The starting design is a nanobody modelled against membrane-anchored ubiquitin-fold protein 3 from rice (Oryza sativa subsp. japonica). It sits across a target helix, with all three CDRs and part of the framework making contact. Every structure and binding effect here is a computed estimate, presumably sensible but never measured.

Target sequence: MAGGKEPIEVKFRLFDGTDIGPSKYDPSTTVSALKEFILARWPQDKEITPKTVNDLKLINAGRILENNRTLAESRVPVGEVPGGVITMHVVVRPPQPDKNSEKQLANSPKQNRCGC

Starting nanobody, numbered sequentially: DVQLVESGGGLVQAGGSLRLSCAASGFSSSSYSMYWGRQAPGKGREWVSGINKAGDATAYASSVKGRFTISRDNAKNTLYLQMNNLKPEDTALYYCARLRTGEGLTRYWGQGTQVTVSS

Predicted complex (target, then binder):
């Protein structure tokens, strides 16, 4: 592959077998940025809902990825061919002491009813 | 109040280009991860592209790789999607979205802008 960094195609496997993605990321993408994208795409029908980046662990090839390192620095393979998909496993930390506010239908704050 | 207003959709021939805009109000777009999604008739919603809170990382669905570019103009509080080499399968209602800060995974999104790509 020629030119700059080849994008890395990643899907995130949740504990129940649900996948988020796949999507393409530049190898200079940090692990914390990946976690931001996971939070943005988290399915709303899950019992356990992460709140912040620190609630997530990403596991690739048996290793826990560190937030401040890039995909390249974490030695995530670029893929042998274009379109190869890397599966990362997502682990959510134990629930926070705060209440789970996933159920915000109808009686939620205005932000939850923005016509989306 | 948080608002997201998409614009820039329209009818375009295959191979053409469009730039979508998402004007944000009620929050600073630079303080949130934001993304574009789309929904084609008879299909579920598809995540298209995202940009992280810091703006230094972007991600794309495989179906739009190399053709679409997400960007953000913090001075205008506006998210963009540059769409090049459009194909009929890109026909969809396109919407922008952000994640609610800190308290849960509640998402805000606008009403969307229609993109129709004719062959």
């Amino acid at each position: 592959m020629a030119g700059g960094k080849e994008p890395i195609e990643v899907k995130f496997r949740l504990f129940d077998g649900t996948d988020i993605g796949p999507s393409k990321y530049d190898p200079s993408t940090t692990v914390s940025a990946l976690k931001e994208f996971i939070l943005a795409r988290w399915p709303q029908d899950k019992e356990i809902t992460p709140k912040t980046v620190n609630d997530l662990k990403l596991i690739n090839a048996g290793r826990i990825l560190e937030n401040n390192r890039t995909l390249a620095e974490s030695r995530v393979p670029v893929g042998e061919v274009p379109g190869g998909v890397i599966t990362m496993h997502v682990v959510v930390r134990p629930p926070q002491p705060d209440k789970n506010s996933e159920k915000q239908l109808a009686n939620s704050p205005k932000q939850n009813r923005c016509g989306c | 109040d948080v608002q997201l207003v998409e614009s820039g959709g329209g009818l375009v021939q295959a191979g053409g280009s469009l730039r979508l805009s998402c004007a944000a109000s009620g929050f600073s777009s630079s303080s949130y991860s934001m993304y574009w999604g789309r929904q084609a008739p008879g299909k579920g919603r598809e995540w298209v592209s995202g940009i992280n809170k810091a703006g230094d990382a972007t991600a794309y669905a495989s179906s739009v790789k190399g053709r679409f570019t997400i960007s953000r103009d913090n001075a205008k509080n506006t998210l963009y999607l540059q769409m090049n080499n459009l194909k009929p399968e890109d026909t969809a209602l396109y919407y922008c979205a952000r994640l609610r800060t800190g308290e849960g995974l509640t998402r805000y999104w606008g009403q969307g802008t229609q993109v129709t790509v004719s062959s």

Along the helix, binder Ser33 and the backbone of Lys53 hydrogen-bond to target Glu36, while binder Tyr35, Trp47, Ala57, Ala59 and Leu99 cover target Phe37, Leu39, Ala40 and Arg41. On one flank, binder Tyr60 and Ser62 hydrogen-bond to target strand residues Lys24 and Glu9. On the other, binder Leu105 rests against target loop residues Trp42 and Thr49, and binder Arg107 bonds to the target backbone. This design is the first reference, and any variant that ranks higher replaces it.

Ser31Glu + Ser33Leu + Asn52Pro is predicted to be beneficial and becomes the reference. In CDR1, Leu33 trades serine's hydrogen bond for packing against target Glu36, Phe37 and Ala40. In CDR2, Pro52 settles against target Ala33 and Phe37, which asparagine only grazes. Position 31 has no lasting contact either way. The pose shifts, taking binder Ala57 from target Phe37 to Thr29. Nonpolar side chains plausibly suit this alanine- and phenylalanine-lined face, though the three substitutions share the credit.

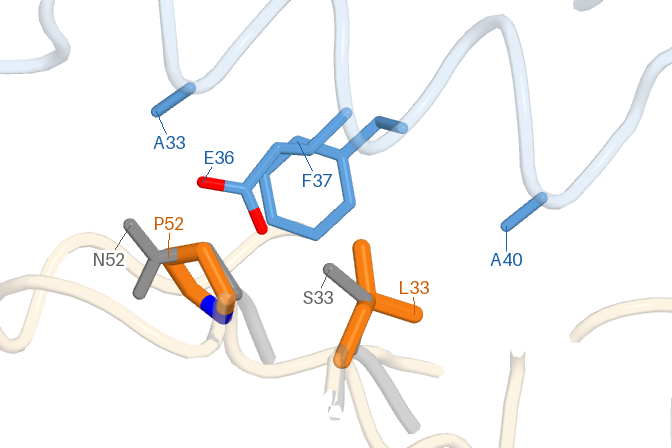
Asn52Pro and Ser33Leu beside target Ala33, Glu36, Phe37 and Ala40, with old side chains gray, new ones orange and target residues blue. The close-ups each come from a single predicted structure, whose polar contacts are dashed; the discussion ignores those that don't recur across predictions.

Asp56Asn + Glu103Tyr is predicted to be neutral, so the reference stays. CDR2 position 56 has no steady partner before or after. In CDR3, Glu103 brushes target Lys51, and the tyrosine finds no stable contact. A shift in pose adds contacts with target Pro22 and Leu39 but costs others, including a salt bridge from binder Lys65 to target Asp26, so gains and losses may cancel.

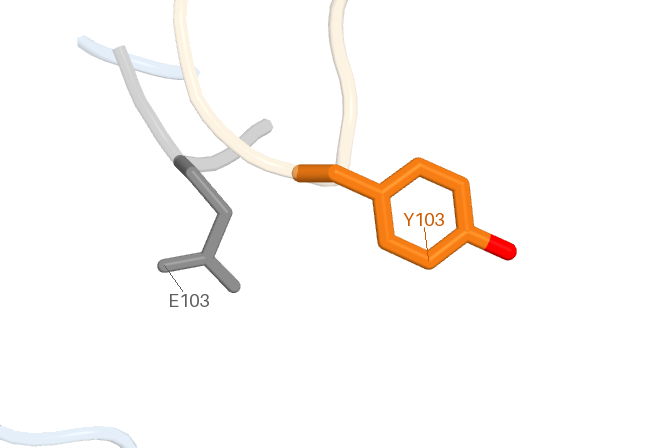
Glu103Tyr, with no target residue near enough to draw.

Leu99Glu ranks far lower and is dropped. This CDR3 leucine lies against target Leu39 and Ala40, and with glutamate the nanobody cannot be placed reliably. The likely problem is a carboxylate that would have to shed water to enter a nonpolar patch, close to the like charge of target Glu36.

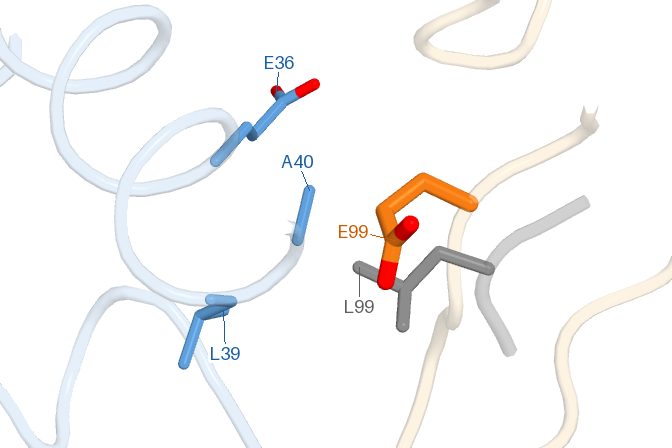
Leu99Glu with target Glu36, Leu39 and Ala40.

Pro52Arg + Thr101Asp is predicted to be strongly deleterious, leaving no trustworthy pose. Arginine puts a long, charged chain where the compact proline meets target Ala33 and Phe37. Aspartate adds charge where CDR3 Thr101 skims target Leu39 and Lys51. The proline has more packing to lose, but either substitution could be responsible.

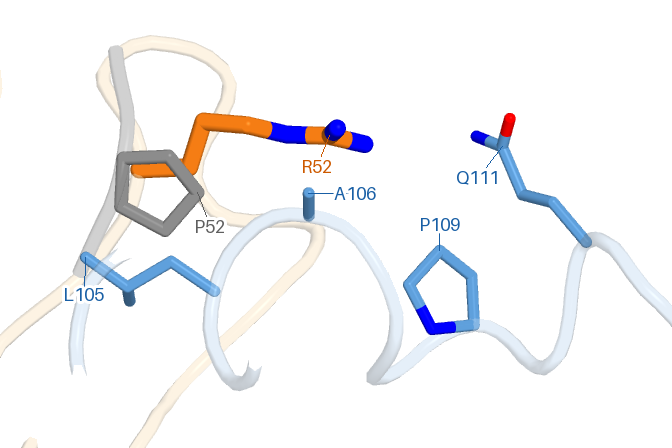
Pro52Arg with target Leu105, Ala106, Pro109 and Gln111, the old binder overlaid on the new pose.

Leu33Ser + Lys53Ser + Asp56Asn ranks lower and is not kept. Binder Ser33 still touches target Glu36 but no longer reaches Phe37 or Ala40. Binder Ser53 keeps the backbone hydrogen bond to Glu36 and adds one from its side chain, while Asn56 stays unengaged, and the pose shifts. Losing nonpolar bulk at binder position 33 may outweigh the added bond, although that substitution is not tested alone.

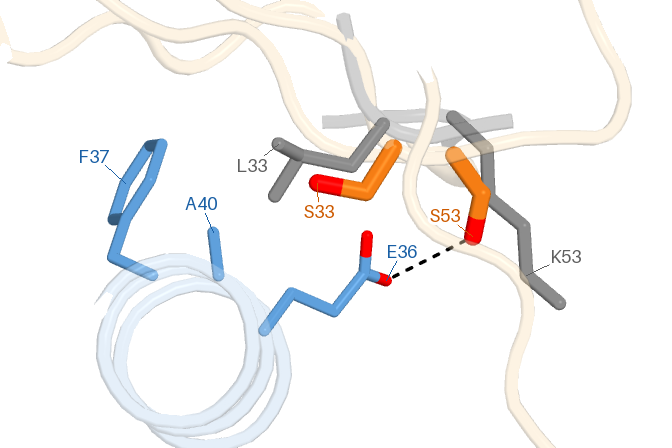
Leu33Ser and Lys53Ser next to target Glu36, Phe37 and Ala40.

Thr106Tyr is predicted to be helpful and joins the reference. Neither residue at this CDR3 position holds a steady contact with the target in this comparison, so the contacts do not explain the gain. An effect on the shape of the loop is one possibility.

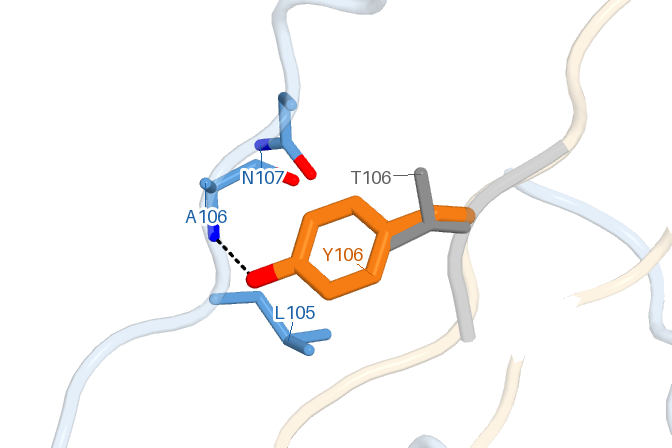
Thr106Tyr with target Leu105, Ala106 and Asn107, the old binder superposed on the new pose.

Ala59Ile + Thr101Glu + Tyr108Trp ranks far below the reference and yields no dependable pose. Binder Ala59 fits against target Tyr25 and Phe37, where a branched isoleucine may lack room. Meanwhile, Glu101 brings charge to a position near target Leu39 and Lys51, and Trp108 enlarges a ring that lies on target Gln111. Their effects cannot be separated.

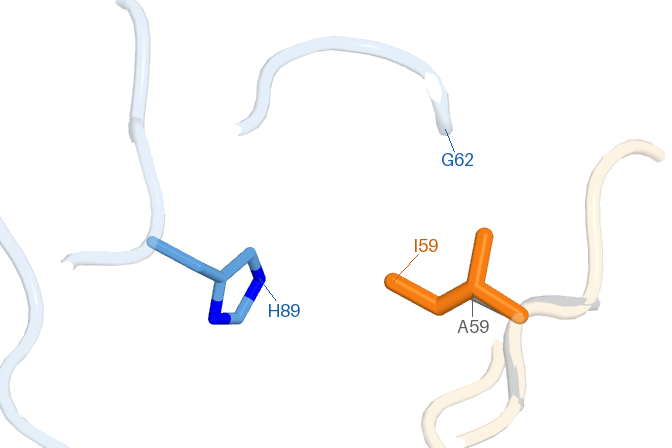
Ala59Ile with target Gly62 and His89, the old binder laid over the new pose.

Tyr106Ile + Arg107Glu is predicted to be very harmful, and the placement becomes uncertain. Binder Arg107 hydrogen-bonds to the backbone of target Leu39, Ala40 and Trp42, around the end of the helix. Arginine can donate to the carbonyls typically exposed at such a spot, whereas glutamate cannot. That is a plausible cause, but removing Tyr106 may contribute too.

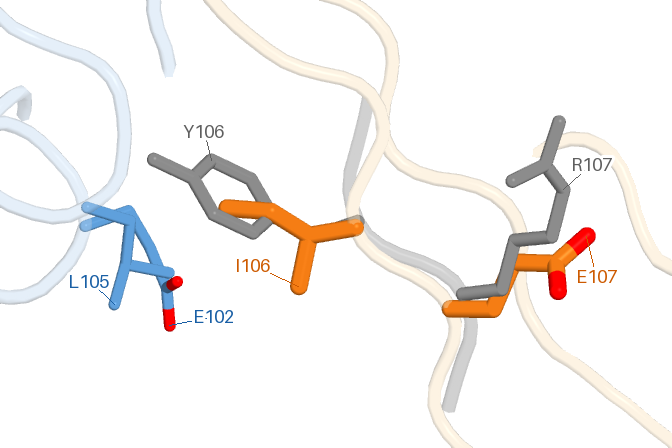
Arg107Glu and Tyr106Ile with target Glu102 and Leu105, the old binder overlaid on the new pose.

Leu33Ile is predicted to be harmless, but brings no gain and is not adopted. Isoleucine keeps the contact with target Glu36 and loses those with Phe37 and Ala40. Elsewhere, binder Pro52 picks up target Glu36, and binder Arg45 bonds to target Gln111. Leucine's exact contacts therefore seem replaceable, at least when the side chain stays similarly large and nonpolar.

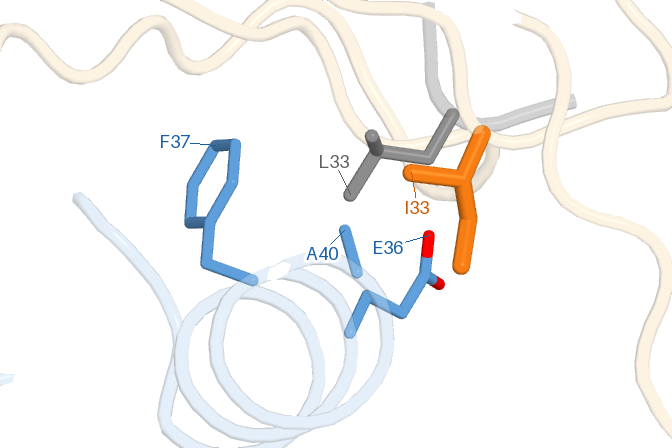
Leu33Ile alongside target Glu36, Phe37 and Ala40.

Leu105Val ranks level with the reference, which keeps its leucine. That CDR3 side chain spans target Leu39, Trp42, Thr49, Pro50 and Lys51, while the shorter valine reaches only Lys51. Other adjustments may compensate: binder Lys53 swaps its backbone bond to target Glu36 for a salt bridge, and binder Leu99 and Thr101 gain packing along the helix.

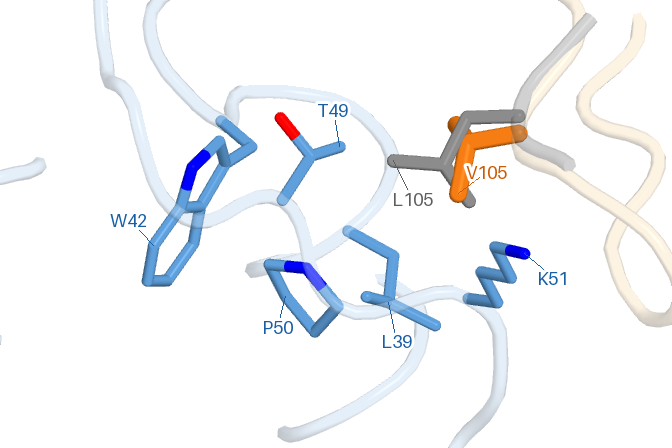
Leu105Val with target Leu39, Trp42, Thr49, Pro50 and Lys51.

Pro52Asn is predicted to be highly deleterious. Restoring the original residue removes the ring that sits on target Ala33 and Phe37, and no reliable pose remains. This isolates proline as important to the reference, perhaps through both packing and a stiffer CDR2. The starting design does dock with asparagine, so the need apparently depends on the substitutions made since.

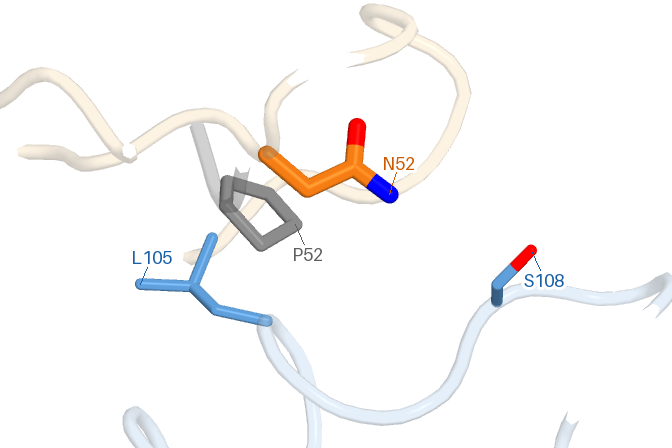
Pro52Asn with target Leu105 and Ser108, the old binder superposed on the new pose.

Gly50Phe + Thr58Arg + Leu99Lys ranks much lower, with no convincing docking. In CDR2, Gly50 and Thr58 lie at the edge of contact with target Phe37, and Thr58 also skirts target Lys24 through Asp26. Large replacements could crowd that space, while Lys99 puts a charge where leucine covers target Leu39 and Ala40. Any of these could account for the drop.

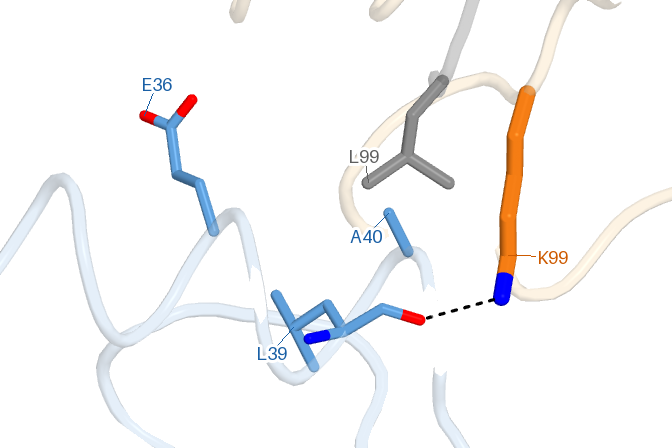
Leu99Lys near target Glu36, Leu39 and Ala40.

Pro52Asn + Tyr106Thr is predicted to be severely harmful and leaves the pose unresolved. It gives up proline's packing on target Ala33 and Phe37, along with a tyrosine that has no steady partner. Since Pro52Asn alone causes a large drop, this adds little about position 106.

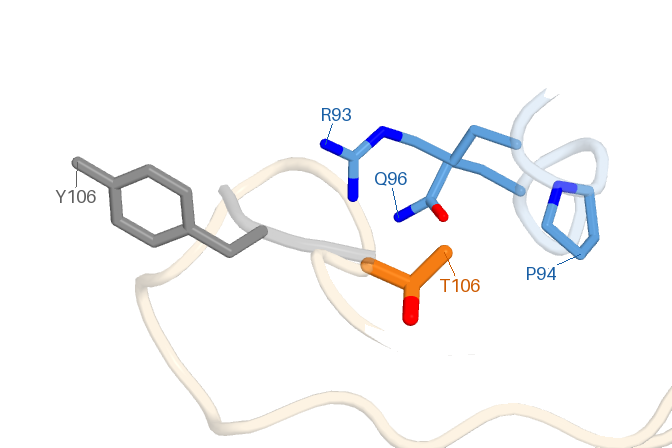
Tyr106Thr with target Arg93, Pro94 and Gln96, the old binder laid over the new pose.

With Gly50Arg, the design ranks far lower and has no well-defined placement. Glycine only grazes target Phe37, so there is little direct contact to lose. More likely, the absence of a side chain lets the helix approach, and a bulky, charged arginine gets in the way.

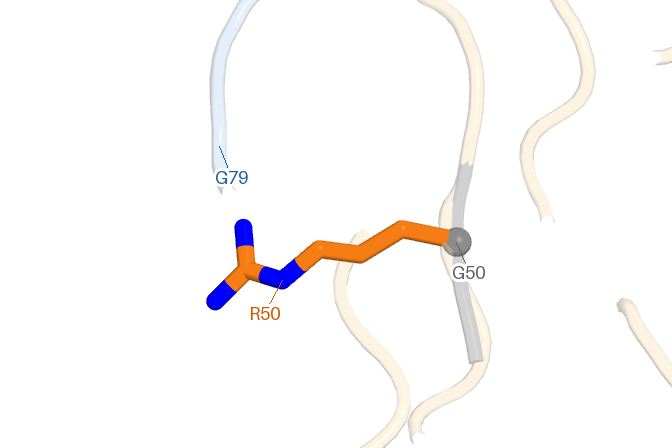
Gly50Arg with target Gly79, the old binder overlaid on the new pose.

Pro52Ala + Ala54Arg + Leu105Tyr ranks much lower and is discarded. Binder Ala52 only skims target Glu36 and Phe37, without proline's packing, and Arg54 stays on the fringe, like the alanine it replaces. Binder Tyr105 trades contacts with target Pro50 and Lys51 for one with Gln44 and adds hydrogen bonds to the backbone of Leu39 and Trp42. The shifted pose gains a few other contacts, but binder Leu33, Tyr35 and Trp47 come away from target Glu36, Ala40 and Phe37, respectively. A looser fit on the helix may outweigh the new bonds.

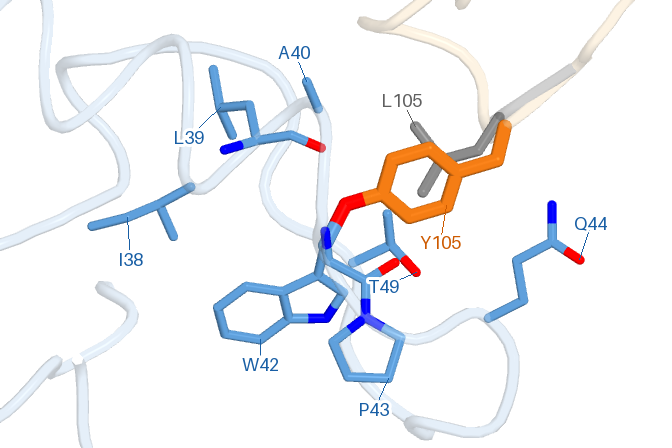
Leu105Tyr with target Leu39, Trp42, Gln44, Thr49 and their neighbours, the old binder superposed on the new pose.

Gly50Trp + Pro52Tyr + Lys53Asn is predicted to be strongly deleterious and gives no credible pose. Two large aromatics replace small residues facing target Phe37, and asparagine replaces a lysine that lies along target Glu36 and bonds to it through the backbone. Crowding would fit the other enlargements at positions 50 and 52, though no single cause is isolated.

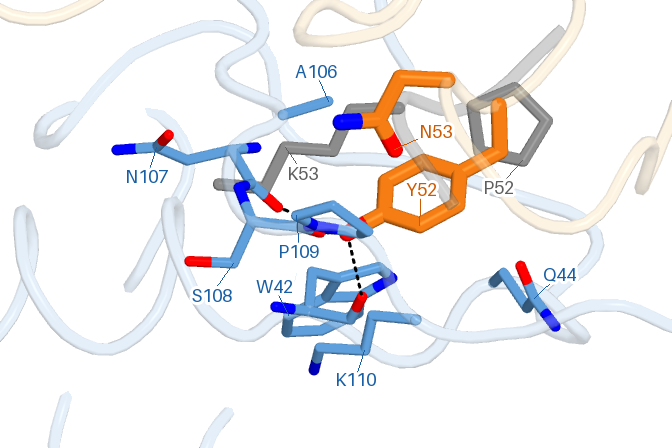
Pro52Tyr and Lys53Asn with target Trp42, Gln44 and Ala106 through Lys110, the old binder laid over the new pose.

Lys53Ser + Glu103Tyr is predicted to be beneficial and becomes the reference. Binder Ser53 retains the backbone bond to target Glu36 and replaces lysine's packing with a hydrogen bond from its hydroxyl, a good partner for a carboxylate. Where Glu103 only brushes target Lys51, Tyr103 lies against target Ser101 and Leu105 in another helix. Neither substitution is tested alone, and both appear earlier in variants that do not rank higher, so the gain may depend on context.

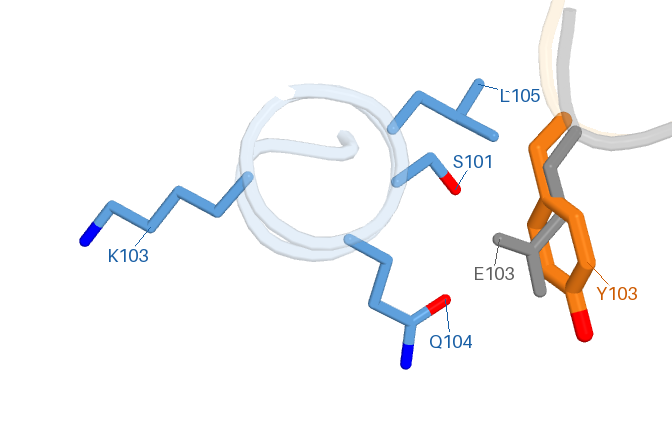
Glu103Tyr with target Ser101, Lys103, Gln104 and Leu105.

This last variant is the best overall, carrying Ser31Glu + Ser33Leu + Asn52Pro + Lys53Ser + Glu103Tyr + Thr106Tyr. It ranks far higher than the start, and its interface is predicted with moderate confidence. In this model, binder Tyr106 also finds partners, in target Leu105 and Gln111.

Final nanobody: DVQLVESGGGLVQAGGSLRLSCAASGFSSSEYLMYWGRQAPGKGREWVSGIPSAGDATAYASSVKGRFTISRDNAKNTLYLQMNNLKPEDTALYYCARLRTGYGLYRYWGQGTQVTVSS

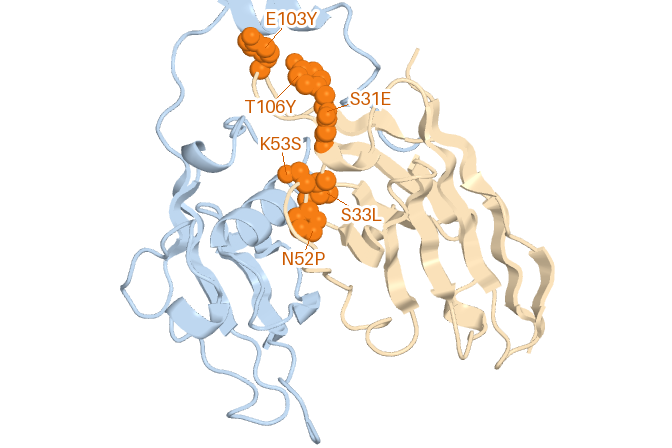
The final complex, with the target pale blue, the binder pale orange and side chains that differ from the start as orange spheres.

For this target, the predictions favor a close, nonpolar fit over the helix face formed by Ala33, Phe37, Leu39 and Ala40. On the binder, that means proline at 52, leucine or isoleucine at 33 and leucine at 99, with glycine at 50 and probably alanine at 59 leaving room. Around that core, they favor hydrogen-bond donors such as binder Ser53 for target Glu36 and binder Arg107 for the backbone at the helix end, although neither is tested alone. In CDR3, leucine or valine serves at 105, and tyrosine is preferred at 106 and, alongside Ser53, at 103. The changes to avoid are replacing binder Pro52, adding bulk at 50, putting a charge at 99 and probably reversing the charge at 107.